Researcher: The target is an ATP-binding protein, possibly a single domain of it: MDIRIGITQSPRELSFESSQSPDEVEKTVSDALATGSGHLSLKDSKGNLYLVPVSGLAYVEIGKEENRRIGFVG

The starting nanobody, numbered sequentially rather than by an antibody scheme, is: QVQLVESGGGVVQPGRSLRLSCAASGFTGTIINAGWYRQAPGKQRELVASIADRDGTTNYADSVKGRFTISRDNSKNTMYLQMNSLKPEDTAVYYCATLLFDPETRIFKFHWGQGTQVTVSS

Here is the predicted structure of the unmutated complex.
Amino acid sequence: MDIRIGITQSPRELSFESSQSPDEVEKTVSDALATGSGHLSLKDSKGNLYLVPVSGLAYVEIGKEENRRIGFVG
Amino acid sequence: QVQLVESGGGVVQPGRSLRLSCAASGFTGTIINAGWYRQAPGKQRELVASIADRDGTTNYADSVKGRFTISRDNSKNTMYLQMNSLKPEDTAVYYCATLLFDPETRIFKFHWGQGTQVTVSS
Repeated sequence: MDIRIGITQSPRELSFESSQSPDEVEKTVSDALATGSGHLSLKDSKGNLYLVPVSGLAYVEIGKEENRRIGFVG
Repeated sequence: QVQLVESGGGVVQPGRSLRLSCAASGFTGTIINAGWYRQAPGKQRELVASIADRDGTTNYADSVKGRFTISRDNSKNTMYLQMNSLKPEDTAVYYCATLLFDPETRIFKFHWGQGTQVTVSS
């Protein structure tokens, strides 16, 4: 499944595939972002590590492209 | 739609206190955390204080520890920042923010208020 990460300093979106389930990634992100400080660390399906400072994070989207067509972005 | 409304800012003399309030409404999802951030002229926005929704754990910037206290009243959907012993370097626009998770879209997103000015000057 796809993960997309918005960065406050950049118009570019980080995008990669994860081999973890959506629920596993959701828990990892929720735990990492609980305090509003530190870094979010995620691995893609090839084992590459992505480290994003929470201070620069605008959003994290977990799932398929179709979720963007169904819901509203606030 | 999510709305965050700050109040309580103003001009005060050094050594005085202010209490900021952040009233929240229109949530569509799960609150992950809430907090106060500030931005002084020519500086980047920085975290001042945060509170995790799940267990109430608080976090403070070193520059405000012992002087500022974050709290919340869940019955009123309101978060507070008590600012004691104010210094000129605390002058900034203060923003409340919350991180929400929408389980339908699976998006974590920060939502921000419009900000309230705090000026510490004689």

Modeller: All structures here, and all verdicts on binding, are computed rather than measured.

Researcher: The first candidate is Phe108→Thr in CDR3. The phenylalanine contacts target Glu26, Val29, Ser30, Val60 and Ile62, and shares a backbone hydrogen bond with Val60. How would you characterise the effect?

Modeller: Very unfavourable: predicted binding suffers greatly. The nanobody shifts, with threonine hydrogen-bonding to target Glu26 and pairing its backbone with Ile62. It is probably too small to fill the space between helix and strand.

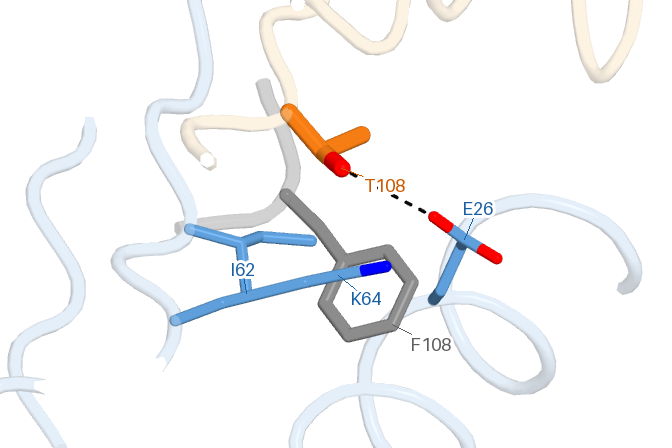
Phe108→Thr near target Glu26, Ile62 and Lys64 (blue), with the old side chain (gray) laid onto the pose of the new one (orange). Only one of the repeated predictions is pictured each time, with dashes for its possible hydrogen bonds; only those that persist from model to model count as bonds in the text.

Researcher: Ser50 in CDR2 hydrogen-bonds to the backbone of target Thr35. Does Ser50→Tyr loosen the hold?

Modeller: Yes, the predicted hold is much weaker, and no reliable pose emerges. A large ring may not fit against that target loop.

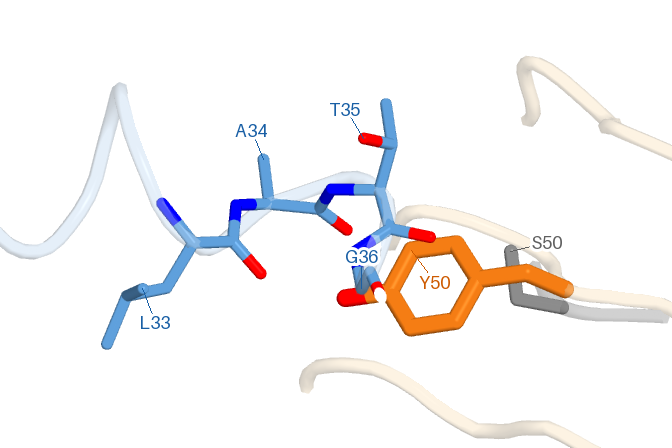
Ser50→Tyr laid onto the earlier pose, beside target Ala34, Thr35 and Gly36.

Researcher: Would Phe108→Asp, replacing the ring between the target's helix and strand, be a step backward?

Modeller: Yes, a large one in the predictions, leaving the nanobody's placement uncertain. Burying a charge beside target Val29 and Val60 is probably costly, as is losing the ring.

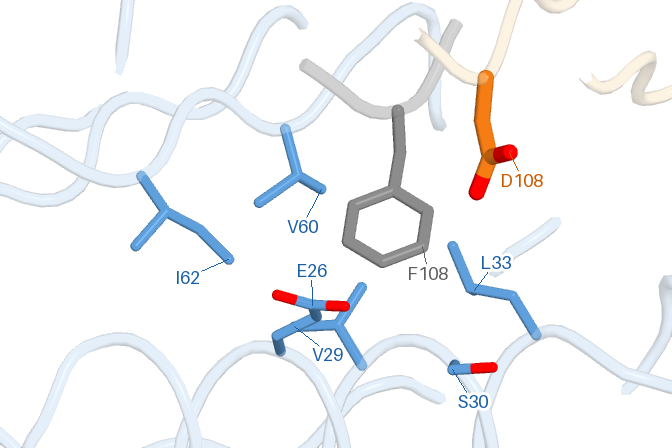
Phe108→Asp laid onto the earlier pose, near target Glu26, Val29 and Val60.

Researcher: Leu99 in CDR3 rests against target Leu33. Could Leu99→Tyr boost binding?

Modeller: No, it is expected to reduce it. Tyrosine still meets only target Leu33, while binder Arg106 loses contact with target Pro22. The ring may bring a polar hydroxyl into greasy surroundings without adding useful packing.

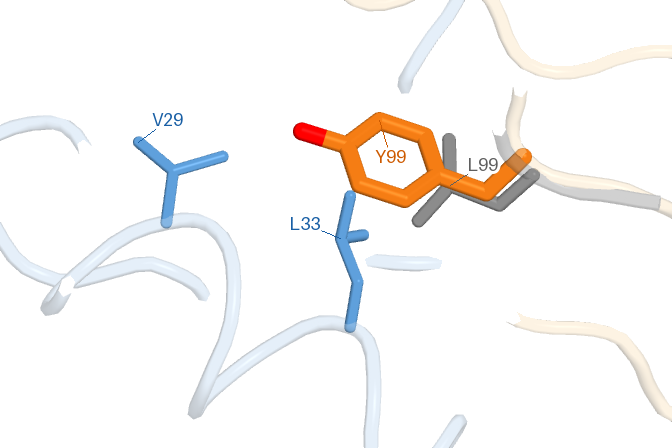
Leu99→Tyr beside target Val29 and Leu33.

Researcher: His111 in CDR3 has no consistent target contact. How does His111→Ser stack up against the incumbent?

Modeller: Roughly level in predicted binding, so histidine stays. Serine finds no lasting partner either. The pose moves, costing binder Arg54 its salt bridge to target Asp31 but bringing binder Tyr37 against target Leu33; such exchanges may cancel out.

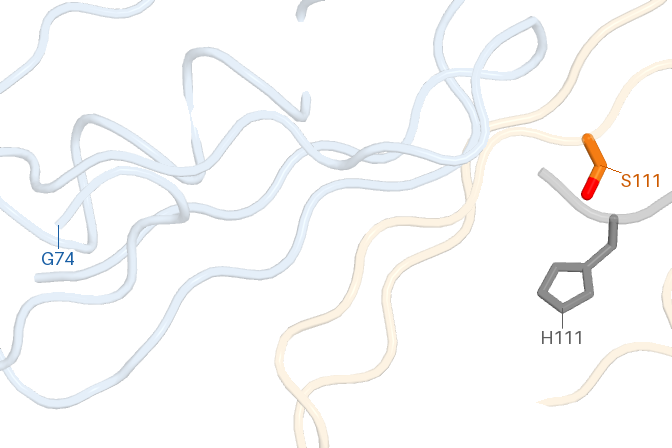
His111→Ser with target Gly74.

Researcher: Phe108→Met puts a flexible hydrophobic chain where the ring meets target Val29 and Val60. Is that bad news?

Modeller: Yes, computed binding falls sharply, with no trustworthy pose. Hydrophobicity alone seems insufficient; the ring's flat, rigid shape probably matters.

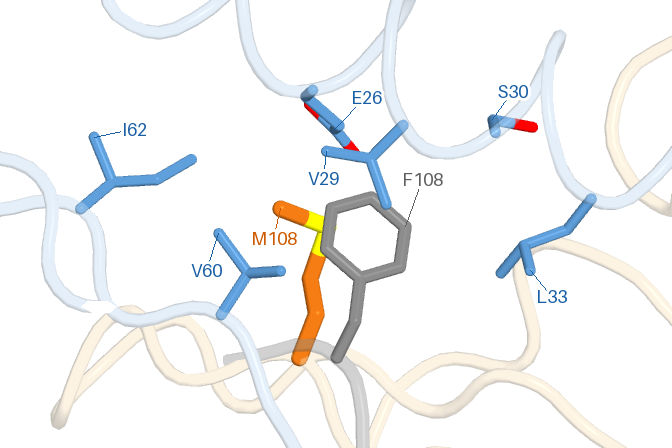
Phe108→Met among target Glu26, Val29, Ser30 and Val60.

Researcher: Arg106 in CDR3 lies against target Pro22 and Ile62, pairing backbones with the latter. What is the effect of Arg106→Pro?

Modeller: Strongly unfavourable for predicted binding, and the pose is unresolved. Proline removes the long side chain and constrains the backbone, either of which could disrupt pairing with the target strand.

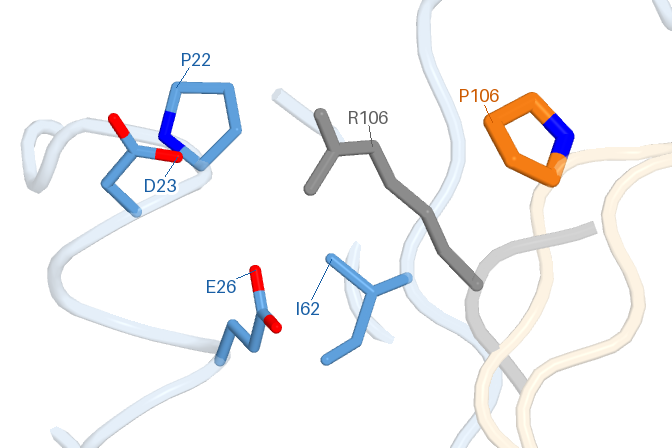
Arg106→Pro near target Pro22, Asp23, Glu26 and Ile62.

Researcher: Asn33 in CDR1 hydrogen-bonds to the backbone of target Leu33 and Ala34, and touches Ala34. Does Asn33→Thr weaken the grip?

Modeller: No, the modelled grip is about the same, and the incumbent stands. Threonine keeps both interactions with target Ala34, though not the bond to Leu33. A small polar residue apparently suffices.

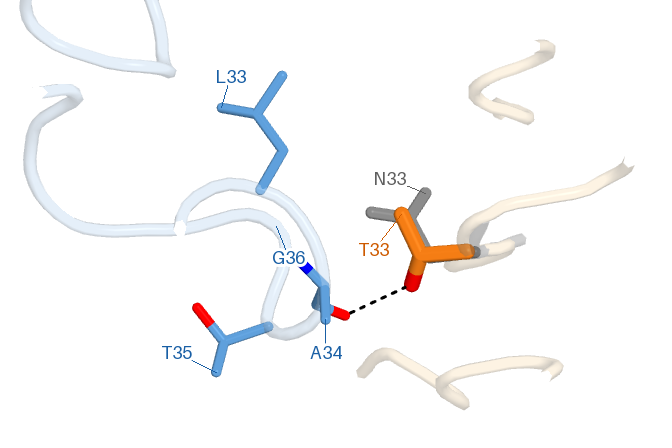
Asn33→Thr beside target Leu33 and Ala34.

Researcher: Lys109 in CDR3 leans on target Tyr59. Would Lys109→Arg set the binder back?

Modeller: No, it is a predicted step forward and becomes the incumbent. Arginine leans on the same tyrosine. Its flat guanidinium group may suit the ring better, but the contacts alone don't explain the gain.

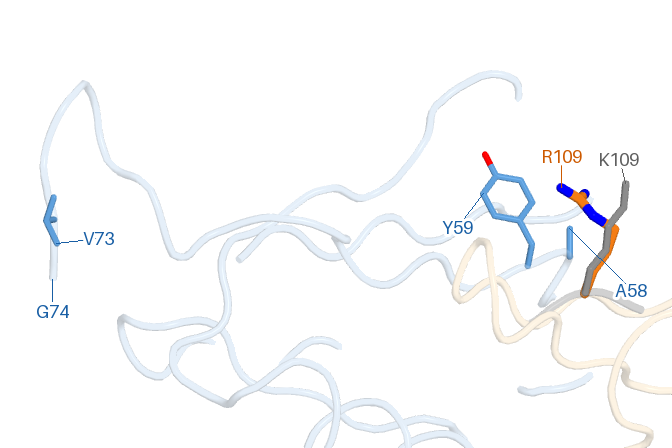
Lys109→Arg beside target Ala58 and Tyr59.

Researcher: With Arg109 in place, could Asn33→Trp, replacing the side chain bonded to target Leu33 and Ala34, strengthen binding?

Modeller: No, expected binding drops steeply, and no dependable pose appears. Since threonine is tolerated, tryptophan is probably too bulky for the end of this helix.

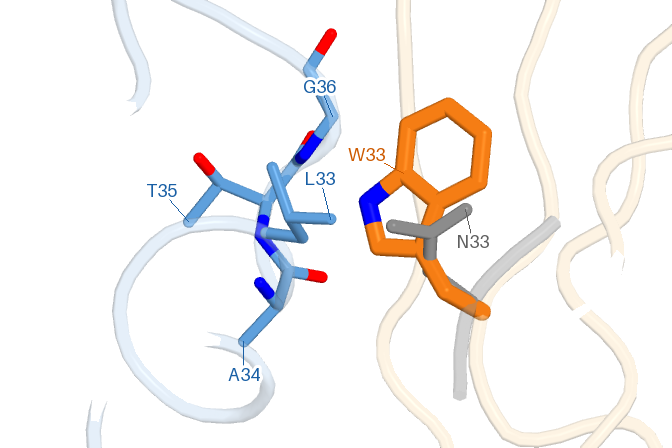
Asn33→Trp laid onto the earlier pose, near target Leu33, Ala34 and Thr35.

Researcher: Binder Phe108 still contacts target Glu26, Val29, Ser30 and Val60. How does Phe108→Leu compare with the incumbent?

Modeller: Far behind in the predictions, with no clear placement. Like methionine, leucine is greasy but presumably cannot reproduce the ring's broad packing surface.

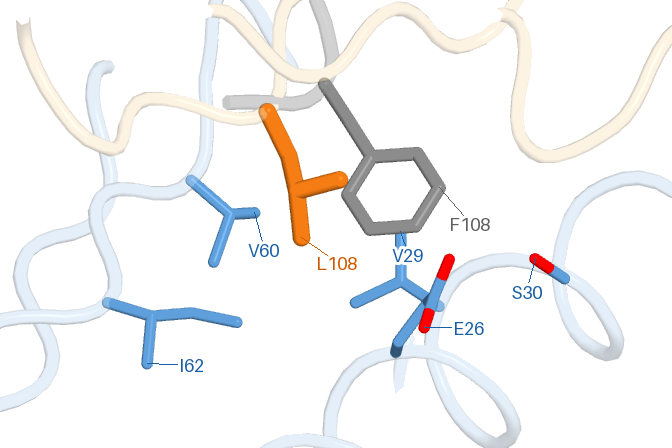
Phe108→Leu among target Glu26, Val29, Ser30 and Val60.

Researcher: In this incumbent, Arg106 forms salt bridges with target Asp23 and Glu26 besides contacting Pro22 and Ile62. Does Arg106→Ala spell trouble?

Modeller: Yes, predicted binding suffers badly. Alanine only grazes target Ile62, the nanobody shifts, and binder Ser50 loses its bond to target Thr35. Alanine lacks proline's backbone constraints, so the arginine side chain itself seems important.

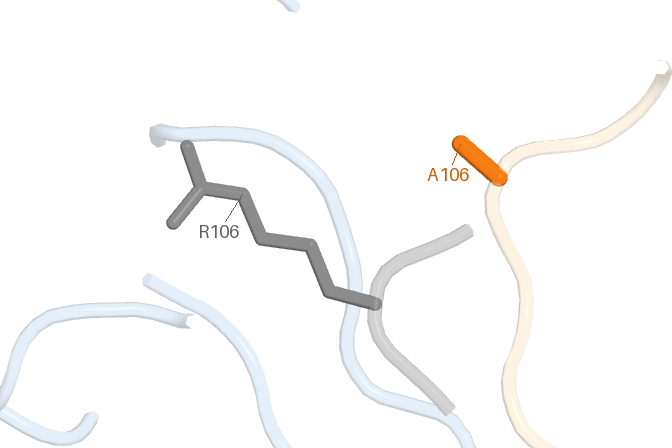
Arg106→Ala with the old binder laid onto the new pose and no target residue near enough to draw.

Researcher: Arg54 in CDR2 makes a salt bridge with target Asp31. How would you describe the effect of Arg54→Gly?

Modeller: Unfavourable: modelled binding declines. Glycine makes no stable target contact, and the lost charge pair is the likely cause.

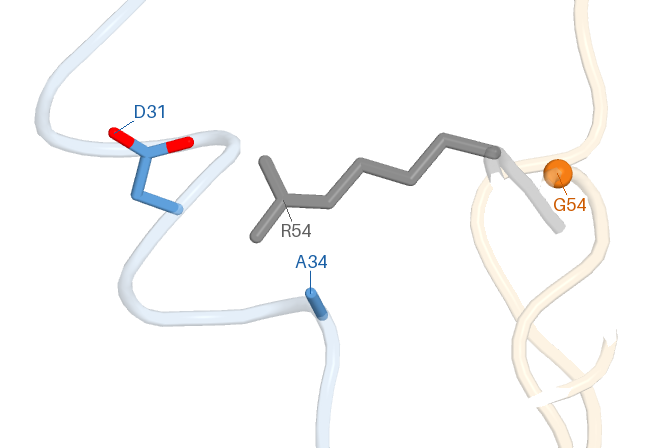
Arg54→Gly near target Asp31 and Ala34.

Researcher: Phe110 in CDR3 sits against target Val54 and Leu57, pairing backbones with Ala58. Does Phe110→Arg reduce the hold?

Modeller: No, the predicted hold becomes firmer, and the mutation is kept. Arginine preserves the pairing and hydrogen-bonds to the backbone of target Val54 and Leu57. Exposed carbonyls there may favour a hydrogen-bond donor over a ring. Binder Ile32 also reaches target Leu33, while binder Asn59 loses its bond to target Ser37.

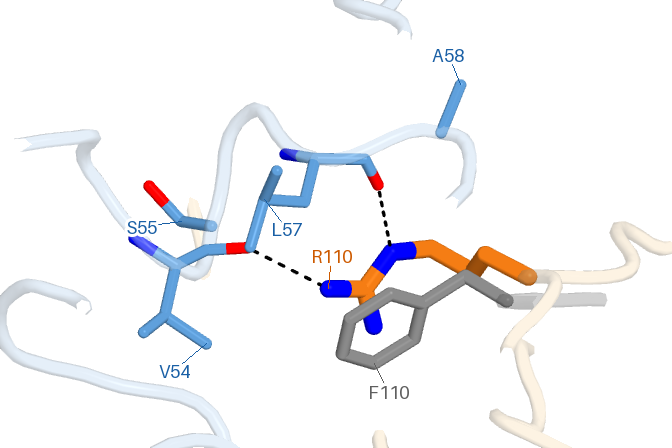
Phe110→Arg beside target Val54, Leu57 and Ala58.

Researcher: Binder Leu99 still touches only target Leu33. Would Leu99→Trp be a step backward?

Modeller: No, computed binding moves forward, making this the incumbent. Tryptophan spans target Leu33, Leu57, Ala58 and Tyr59, although binder Arg110 gives up its bond to Leu57. The larger ring system probably helps by bridging helix and strand, which tyrosine does not do in the earlier design.

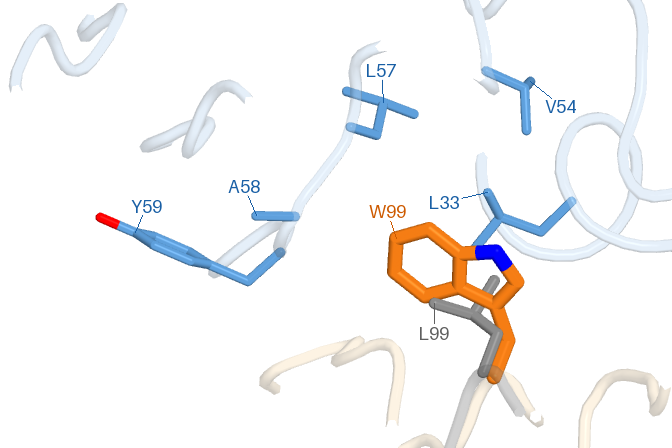
Leu99→Trp among target Leu33, Leu57, Ala58 and Tyr59.

Researcher: Ile107 in CDR3 lies against target Glu61. Could Ile107→Leu improve binding?

Modeller: No, binding is expected to stay about level, so isoleucine remains. Leucine touches target Tyr59 as well as Glu61, but that extra contact seems to add little.

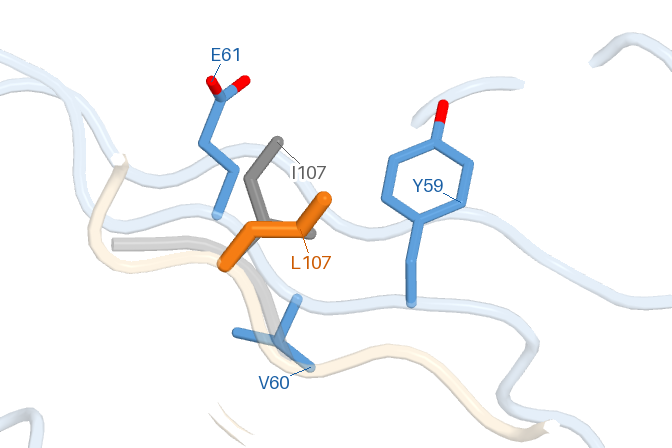
Ile107→Leu beside target Tyr59, Val60 and Glu61.

Researcher: Which candidate is best overall?

Modeller: The one combining Lys109→Arg, Phe110→Arg and Leu99→Trp, which has a confidently modelled interface and is predicted to bind far better than the start: QVQLVESGGGVVQPGRSLRLSCAASGFTGTIINAGWYRQAPGKQRELVASIADRDGTTNYADSVKGRFTISRDNSKNTMYLQMNSLKPEDTAVYYCATWLFDPETRIFRRHWGQGTQVTVSS

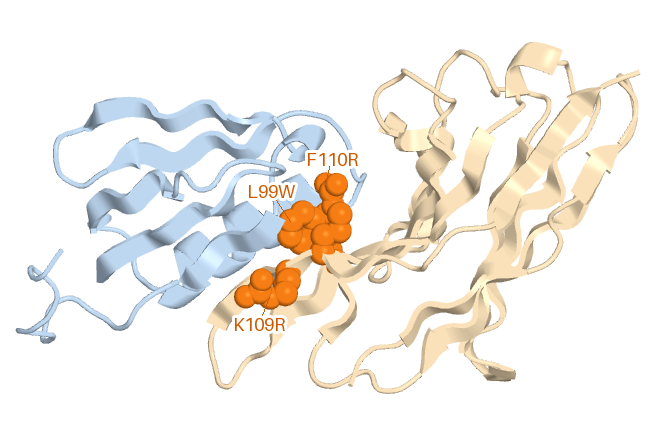
The final complex, with the target pale blue, the binder pale orange, and Trp99, Arg109 and Arg110 as orange spheres.

Researcher: What does this target want from a binder?

Modeller: The predictions favour a CDR3 that pairs its backbone with the target strand at Ala58, Val60 and Ile62, while aromatic side chains fill the space between that strand and the helix. On the binder, that means phenylalanine at 108, where every replacement tried fares far worse, and tryptophan at 99. They also favour arginine at 106 against target Pro22 and Ile62, at 109 against target Tyr59, at 110 for bonding to the target backbone, and at 54 opposite target Asp31.

Binder positions 33 and 50 appear to need small polar side chains that bond to the backbone where the target helix ends, while 107 and 111 tolerate the mutations tried. The predictions argue against bulky rings at 33 or 50, tyrosine at 99, stripping the arginine from 54 or 106, and giving up the ring at 108, even for another hydrophobic residue.